# Mutations in a minibinder against an antitoxin SocA-like Panacea domain-containing protein

The target was an antitoxin SocA-like Panacea domain-containing protein from unclassified Betaproteobacteria.

Target sequence: MAKPQFNQRKALHALLFVVTHLPKLANVYNVLKCLYYADRKHLQEYGRQIYGDTFYALEYGPVPSGAYDIVKYVGGRAKWDLNFPEALGLLEVQGDRLSARGDPDTDLLSRSDMACLLDVARRYGTMPFGRLKKLSHRGKAFENADANGEMKLSDLIEELKGADAVASHLRDRAPGEARSKKEPAHHAKPRAA

Starting binder sequence: DDEEDEEFFKESLKDLKKDLKKYGLEEEAASYLNASKDENLTSEEKKSILTMIWLIIYDHVRQ

Co-folded model of the target and the binder:
Amino acid sequence: MAKPQFNQRKALHALLFVVTHLPKLANVYNVLKCLYYADRKHLQEYGRQIYGDTFYALEYGPVPSGAYDIVKYVGGRAKWDLNFPEALGLLEVQGDRLSARGDPDTDLLSRSDMACLLDVARRYGTMPFGRLKKLSHRGKAFENADANGEMKLSDLIEELKGADAVASHLRDRAPGEARSKKEPAHHAKPRAA
Amino acid sequence: DDEEDEEFFKESLKDLKKDLKKYGLEEEAASYLNASKDENLTSEEKKSILTMIWLIIYDHVRQ
């Protein structure tokens, strides 16, 4: 039995985590891209999404649709109801700006979830709109999707496996066996057969 | 820097304007389009204008 992977409550707390780790009032575009990249990073490094969103290939880059719906709902732009009073209590949306009325529940977010969220907040959280748009158009999963259509998780996984293979190959060929202490270092590091 | 930021702003605004025409949303975005003509916009104001126009388009596309 396939189960839905989108976890609405976890998505809210991932949003709050990113918002509370930005240096200024958070912009909706940046925060939503952060959630895309965090799910992507966690999938690549740990084999699962953080909160299980569905991504759509819009003209301005991938959009995590579940997280977007929370933002739209809290911001008063939705014509439907999520029945999500916790979101109304913890997240504030004013136009393109997000703020948190409380801290994320770190019991909902694993250590690896939080590490990925922090990394993407630092990398993408204040990036100019046009630069982030251009960056987020990269990749097979985005290119393979129909315009404004769902990005297939299988395409994303295949893309990420290819990147891991290249990165793994480069690490195995790093000059670490020569003299660099940290990277090659790890004499205890197992060798791939 | 400021020069690269201005280039990205103009390029993104051009793309967003094209989409507004495509979906017939120019009137809904009129206030942001007018604000975009100000030559003294800060980087934050530029991002806000682009993001608000993007939200108008996305709400339409993903009804």
């Amino acid at each position: 039995m396939a189960k839905p992977q989108f976890n609405q409550r976890k998505a809210l707390h991932a949003l709050l985590f990113v918002v509370t780790h930005l240096p200024k009032l958070a912009n909706v575009y940046n925060v939503l891209k952060c959630l895309y990249y965090a799910d992507r990073k966690h999938l690549q490094e740990y084999g699962r999404q953080i909160y299980g969103d569905t991504f759509y290939a819009l003209e301005y880059g991938p959009v995590p649709s579940g997280a977007y719906d929370i933002v739209k709902y809290v911001g008063g732009r939705a014509k439907w109801d999520l029945n999500f009073p916790e979101a109304l209590g913890l997240l504030e949306v004013q136009g393109d700006r997000l703020s948190a009325r409380g801290d994320p529940d770190t019991d909902l977010l694993s250590r690896s979830d939080m590490a990925c969220l922090l990394d993407v907040a630092r990398r993408y959280g204040t990036m100019p709109f046009g630069r982030l748009k251009k960056l987020s158009h990269r990749g097979k999963a985005f290119e393979n999707a129909d315009a404004n259509g769902e990005m297939k998780l299988s395409d994303l996984i295949e893309e990420l496996k290819g990147a891991d293979a290249v990165a793994s190959h480069l690490r195995d060929r790093a000059p670490g066996e020569a003299r660099s202490k940290k990277e090659p270092a790890h004499h205890a590091k197992p060798r791939a057969a | 820097d400021d020069e690269e930021d201005e280039e990205f702003f103009k390029e993104s605004l051009k793309d967003l304007k094209k989409d507004l025409k495509k979906y017939g949303l120019e009137e809904e975005a009129a206030s942001y389009l007018n604000a975009s003509k100000d030559e003294n916009l800060t980087s934050e104001e530029k991002k806000s204008i682009l993001t608000m126009i993007w939200l108008i388009i996305y709400d339409h596309v993903r009804q």

All structures and binding effects described here came from computation rather than experiment.

## Step 1: D5L

The starting design served as the first baseline. Its D5, in helix 1, had no lasting contact with the target, and replacing it with leucine was predicted to be harmless. The leucine rested against target P128, but this added nonpolar contact brought no evident gain, and the baseline was retained.

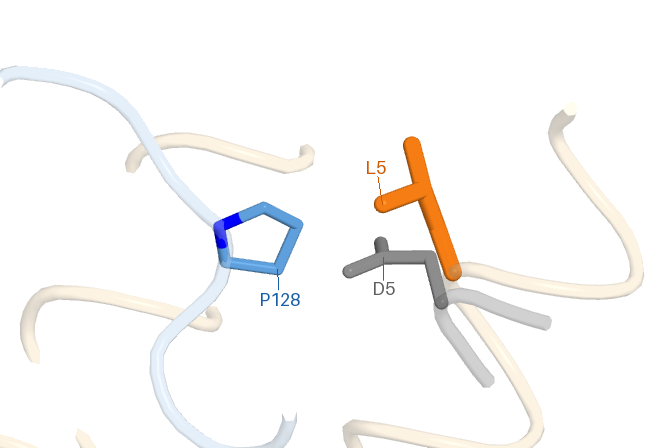
D5L beside target P128, with the old side chain in gray, the new one in orange and target residues in blue. These views use one predicted model apiece and draw its polar contacts as dashes; the description keeps to bonds found in a majority of the models.

## Step 2: D15M and T51I

Binder D15, in helix 1, formed a salt bridge with target K133 and a backbone hydrogen bond with Y60. Binder T51, in helix 3, hydrogen-bonded to target N27 and lay against D96. With both replaced, computed binding went down. M15 kept the backbone bond, and I51 reached target Y29 and F129, but the salt bridge and the N27 hydrogen bond disappeared. Either polar loss may have outweighed the added nonpolar contact.

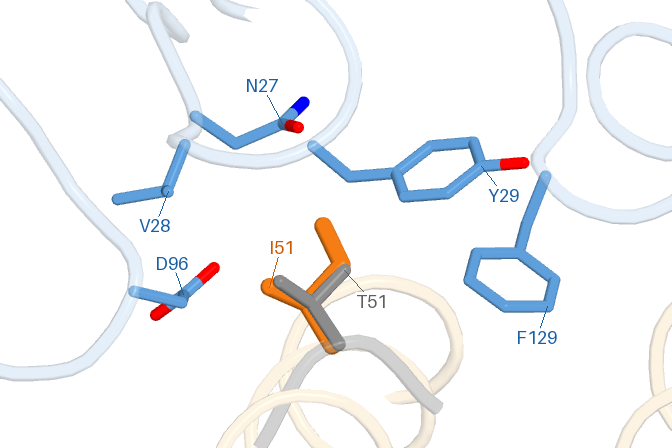
T51I among target N27, V28, Y29, D96 and F129.

## Step 3: D2A

D2, near the binder's N-terminus, did not engage the target. Alanine left computed binding essentially unchanged and was not adopted. It made no contact either, consistent with a position outside the interface.

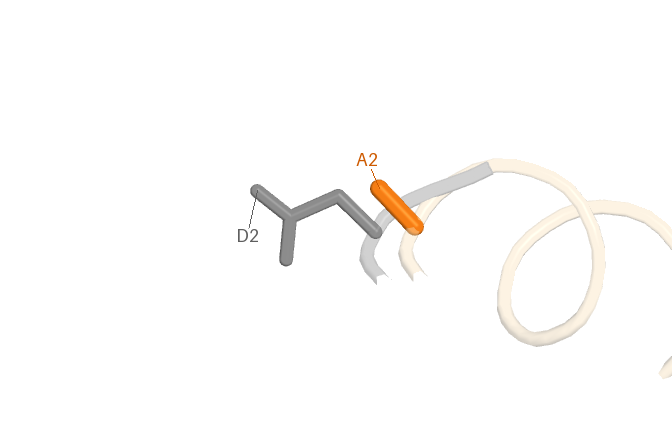
D2A, with no target residue close enough to be drawn.

## Step 4: E4Y

Binder E4, in helix 1, only grazed target R131. The tyrosine variant was expected to be a weaker binder. Its ring settled against target P128, which may have been a poor exchange for a negative charge near the arginine.

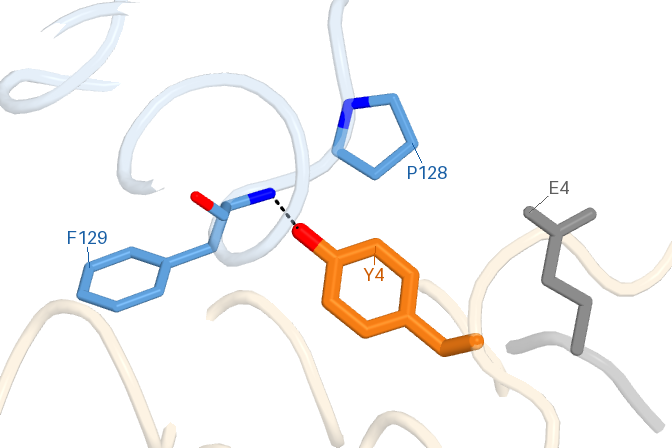
E4Y near target P128 and F129, with the old binder superimposed on the new pose.

## Step 5: S12E and T51E

Binder S12, in helix 1, lay against target F129, while T51 sat between target N27 and D96. Introducing glutamate at both was predicted to be very harmful. The complex could not be modelled reliably, so no new contacts could be assigned. A carboxylate crowded against an aromatic ring, or one repelled by D96, could have been responsible.

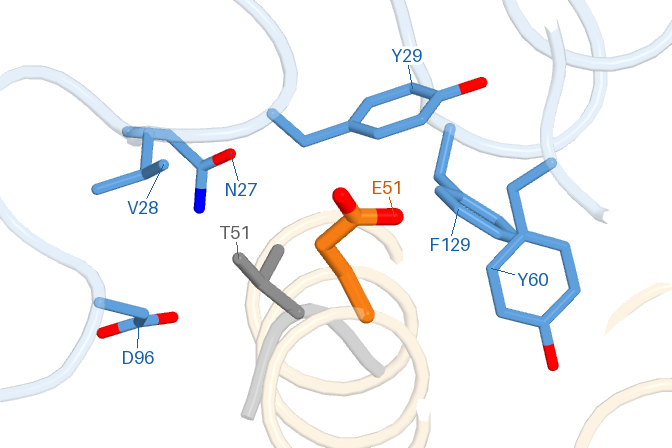
T51E with target N27, V28, Y29, Y60, D96 and F129.

## Step 6: D5L and L50K

D5L returned alongside a mutation of binder L50, which leaned on target F129 from helix 3. Computed binding fell. L5 again met target P128 and K50 still touched F129, but binder K47 lost its hydrogen bond to the backbone of target T126. Since D5L alone had been neutral, L50K was the likelier cause, perhaps because it brought charge to a nonpolar patch.

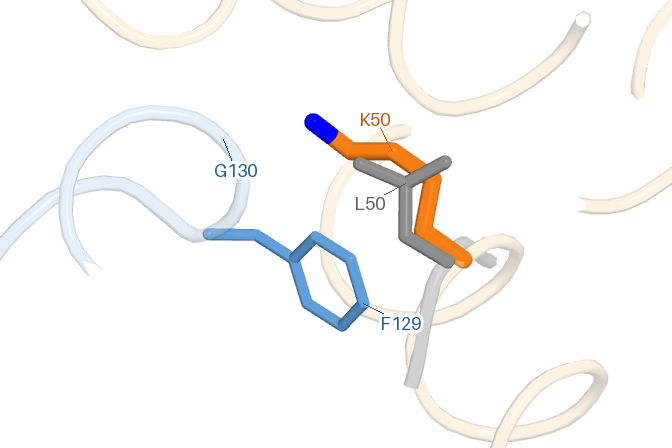
L50K beside target F129 and G130.

## Step 7: E4D

This mutation shortened binder E4, at the fringe of target R131, while keeping its charge. It was predicted to be harmless and was not carried forward. D4 formed a salt bridge with R131 without evident benefit, although its contrast with tyrosine suggested that an acid suited the position.

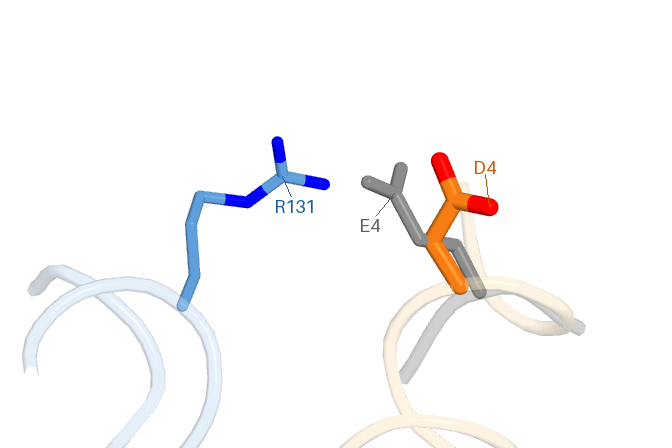
E4D beside target R131.

## Step 8: D5R and I57V

Binder D5 had no persistent partner, and I57, in helix 3, merely brushed target Y60. The double mutant was expected to be a weaker binder. Neither new residue held a contact with the target, so the interface offered little explanation.

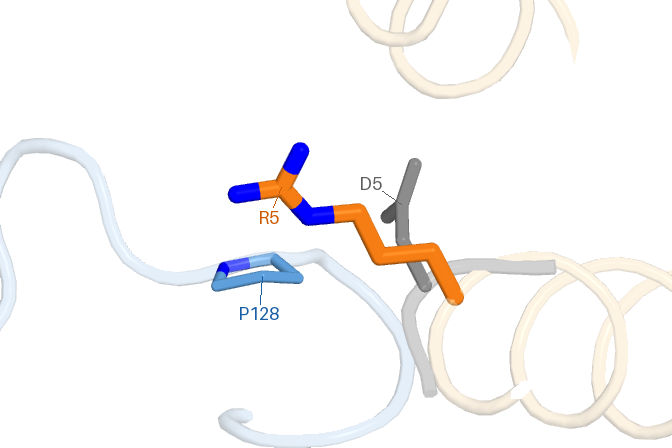
D5R near target P128.

## Step 9: E6L and K47M

Binder E6, in helix 1, lay clear of the target. Binder K47, in helix 3, touched target N27 and hydrogen-bonded to N30 and the backbones of T126 and M127. Together the mutations were predicted to be helpful, and this design became the baseline.

L6 remained out of contact, whereas M47 gave up the hydrogen bonds and nestled among target N27, Y29, P128 and F129. A flexible, uncharged side chain plausibly suited these rings, and leucine may have stabilized helix 1, but neither mutation was tested alone.

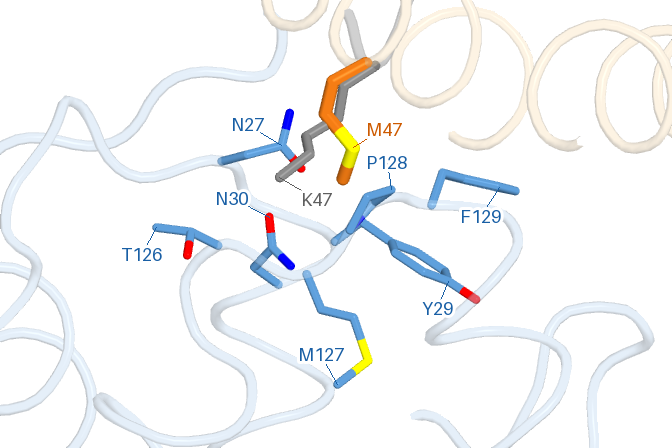
K47M among target N27, Y29, N30, T126, M127, P128 and F129.

## Step 10: F8Y

Binder F8, in helix 1, covered target G130 and R131. Adding a hydroxyl made no appreciable difference to computed binding, and phenylalanine stayed. Y8 preserved those contacts and extended to target K134, suggesting that either ring could serve.

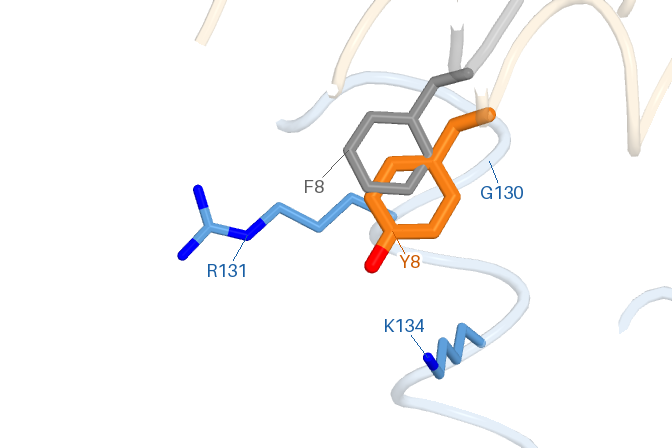
F8Y against target G130, R131 and K134.

## Step 11: L16W and E44L

In the baseline, binder L16 touched target Y60 and F129 from helix 1, and E44 skimmed target L25 from helix 3. Computed binding dropped sharply with the two mutations. L44 stayed marginal, while W16 retained both aromatic neighbors and hydrogen-bonded to Y60. However, binder E4 and F8 lost their hold on target R131, and binder D15 lost its backbone bond to Y60. The bulky indole may have displaced helix 1, though E44L could also have contributed.

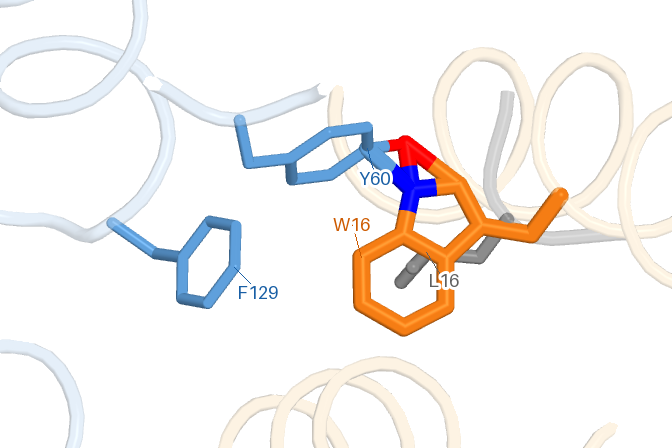
L16W beside target Y60 and F129.

## Step 12: Y23T

Binder Y23, in helix 1, made only glancing contact with target N148. Threonine was predicted to be harmless and was not retained. It fell out of reach of the target, implying that the ring contributed little.

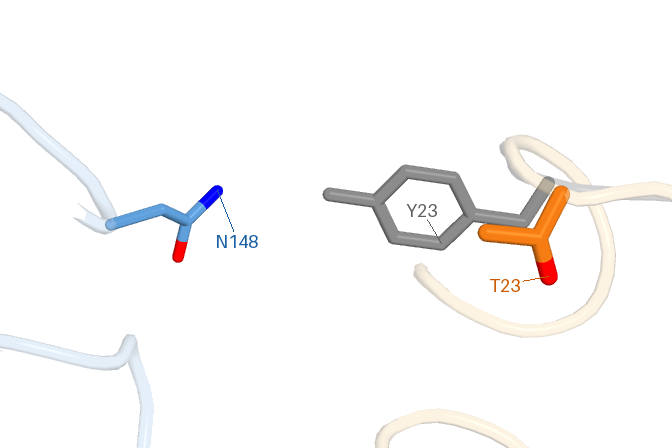
Y23T near target N148.

## Step 13: D5E and D19E

Both mutations lengthened an acid in helix 1. Binder D5 lightly touched target P128 and R131, while D19 hydrogen-bonded to target Y60 close to the like-charged E59. The pair was predicted to be harmful. E5 made no lasting contact, and E19 lost the hydrogen bond while pressing against E59. Closer approach of the negative charges was a plausible, though unisolated, cause.

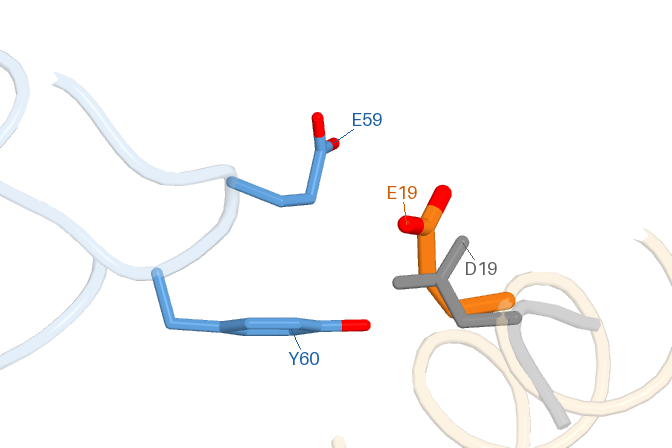
D19E beside target E59 and Y60.

## Step 14: L16G

Glycine removed the binder side chain that met target Y60 and F129. Computed binding nevertheless held about level, and the baseline stood. The backbones of binder G16 and S12 now hydrogen-bonded to Y60, while D15 and D19 lost their bonds to it. This rearrangement may have compensated for the missing leucine.

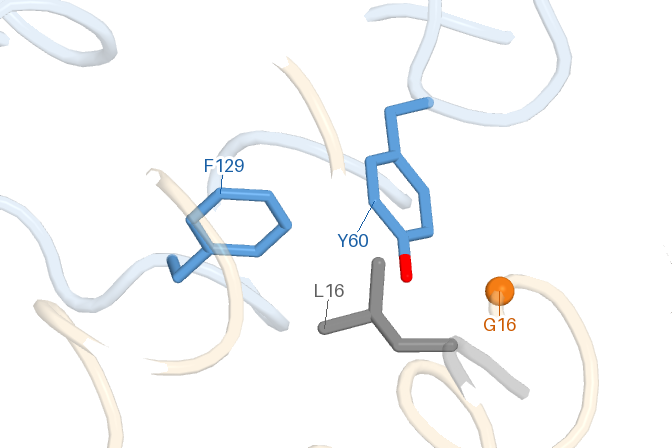
L16G beside target Y60 and F129.

## Step 15: M52Q

Binder M52, in helix 3, lay over the target loop at G95 and D96. The glutamine variant was expected to bind about as well and was not adopted. Q52 kept only the D96 contact, suggesting that this site did not require a hydrophobic residue.

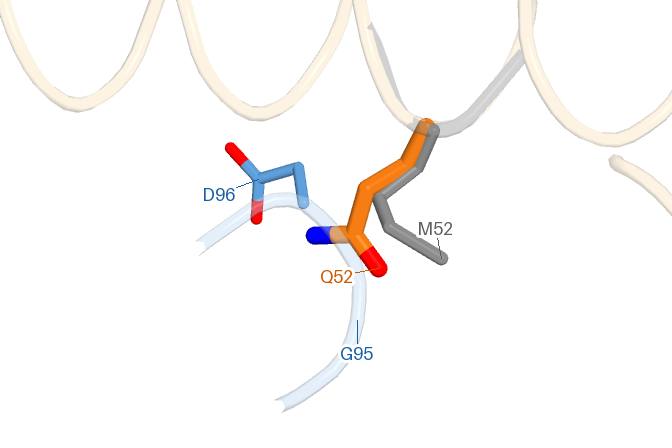
M52Q beside target G95 and D96.

## Step 16: L16D and M47I

Binder L16 adjoined target Y60 and F129, and M47 contacted target N27, Y29, P128 and F129. Mutating both gave a design expected to be a much weaker binder. D16 hydrogen-bonded to Y60 but left F129, I47 reached only F129, and helix 1 lost its contacts with target R131. Because glycine had been tolerated at 16, losing leucine seemed an insufficient explanation. The new charge, a poor fit of branched isoleucine, or both were more likely.

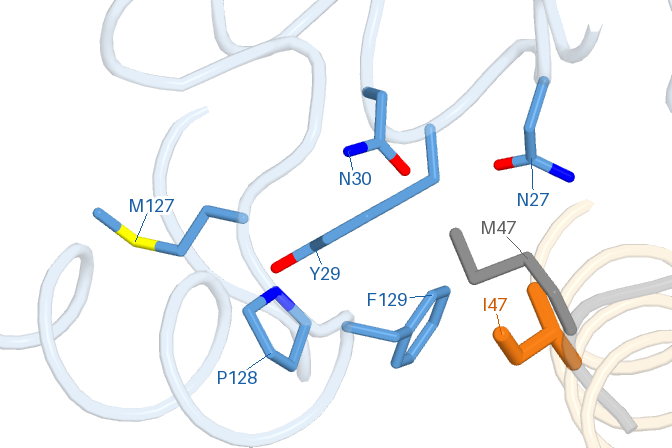
M47I among target N27, Y29, N30, M127, P128 and F129.

## Step 17: M47N and M52R

Both helix 3 methionines were replaced: M47 beside target N27, Y29, P128 and F129, and M52 over target G95 and D96. The combination was predicted to be harmless but did not displace the baseline. N47 touched P128 and hydrogen-bonded to the F129 backbone, while R52 added a salt bridge with D96. These polar interactions may have offset the lost nonpolar contact, although a gain at one position could have masked a loss at the other.

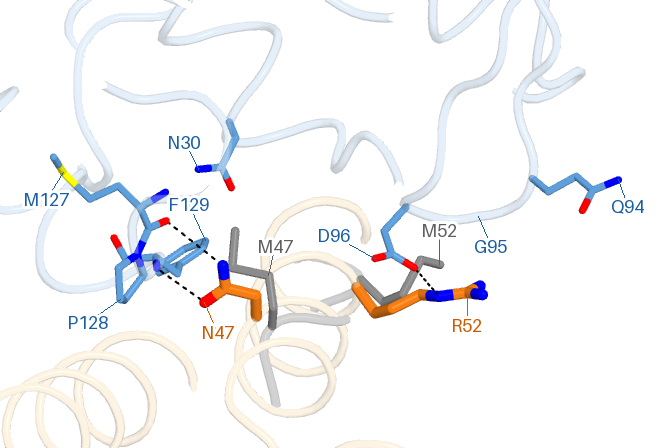
M47N and M52R with target N30, Q94, G95, D96, M127, P128 and F129.

## Step 18: L55M

Binder L55, in helix 3, rested on target V28 in the baseline. With methionine in its place, computed binding went up, and the mutation was kept. M55 retained V28 and also reached target G95 and D96, while binder W54 and D59 gained contact with target Y68. The longer, unbranched side chain probably filled this space better and let the helix seat more closely.

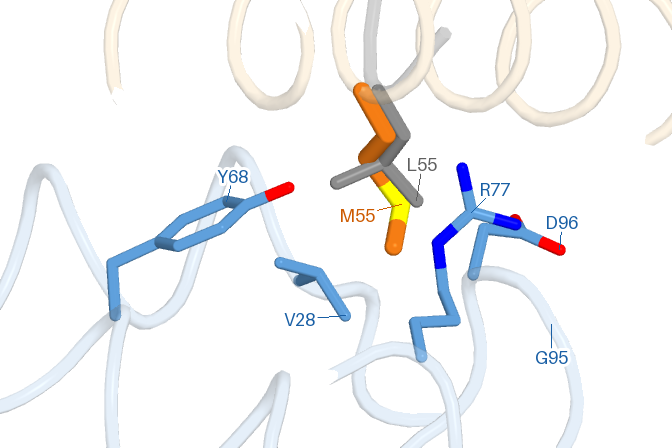
L55M among target V28, Y68, R77, G95 and D96.

## The final design

The best design carried E6L, K47M and L55M. It was expected to be a stronger binder than the starting design, and its interface was modelled with confidence.

Final binder sequence: DDEEDLEFFKESLKDLKKDLKKYGLEEEAASYLNASKDENLTSEEKMSILTMIWMIIYDHVRQ

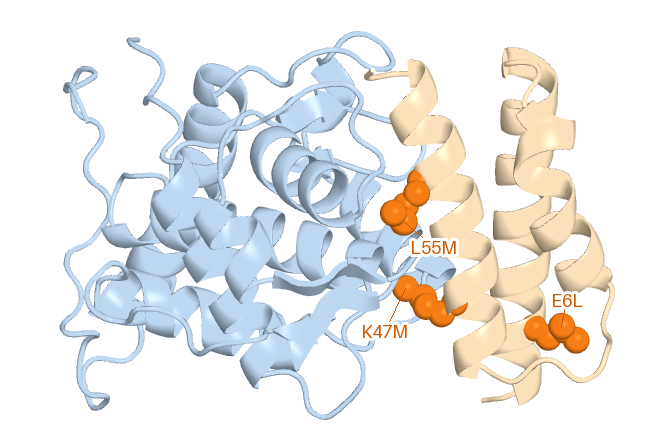
The final complex, with the target in pale blue, the binder in pale orange and side chains that differ from the start as orange spheres.

## What the predictions favor against this target

Helix 3 carried much of the modelled interface. Binder W54 lay among target Y29, L32, Y60, Y68 and F129, and binder Y58 met target L58, V63 and Y68. Binder D59 paired with target K72 and R77, and S48 hydrogen-bonded to target D96. These positions were never mutated, so the case for large aromatics at 54 and 58, an acid at 59 and a small polar residue at 48 rested on contacts alone.

The clearest preference was for methionine at binder position 55, spanning target V28, G95 and D96. Methionine was also favored at 47, though only tested together with E6L, and asparagine was tolerated there alongside R52. Position 52 accepted long polar side chains. The predictions further supported leucine at 50 against target F129 and threonine at 51 for its hydrogen bond to target N27.

In helix 1, they favored an acid at 4, an aromatic ring at 8, serine at 12, and aspartates at 15 and 19 facing target K133 and Y60, with leucine or glycine at 16. Designs fared worse with tyrosine at 4, new charges at 12, 16, 50 or 51, tryptophan at 16, isoleucine at 47 or a longer acid near target E59. Apart from the tyrosine, these warnings came from paired mutations, so they are best read as risks to avoid rather than established individual effects.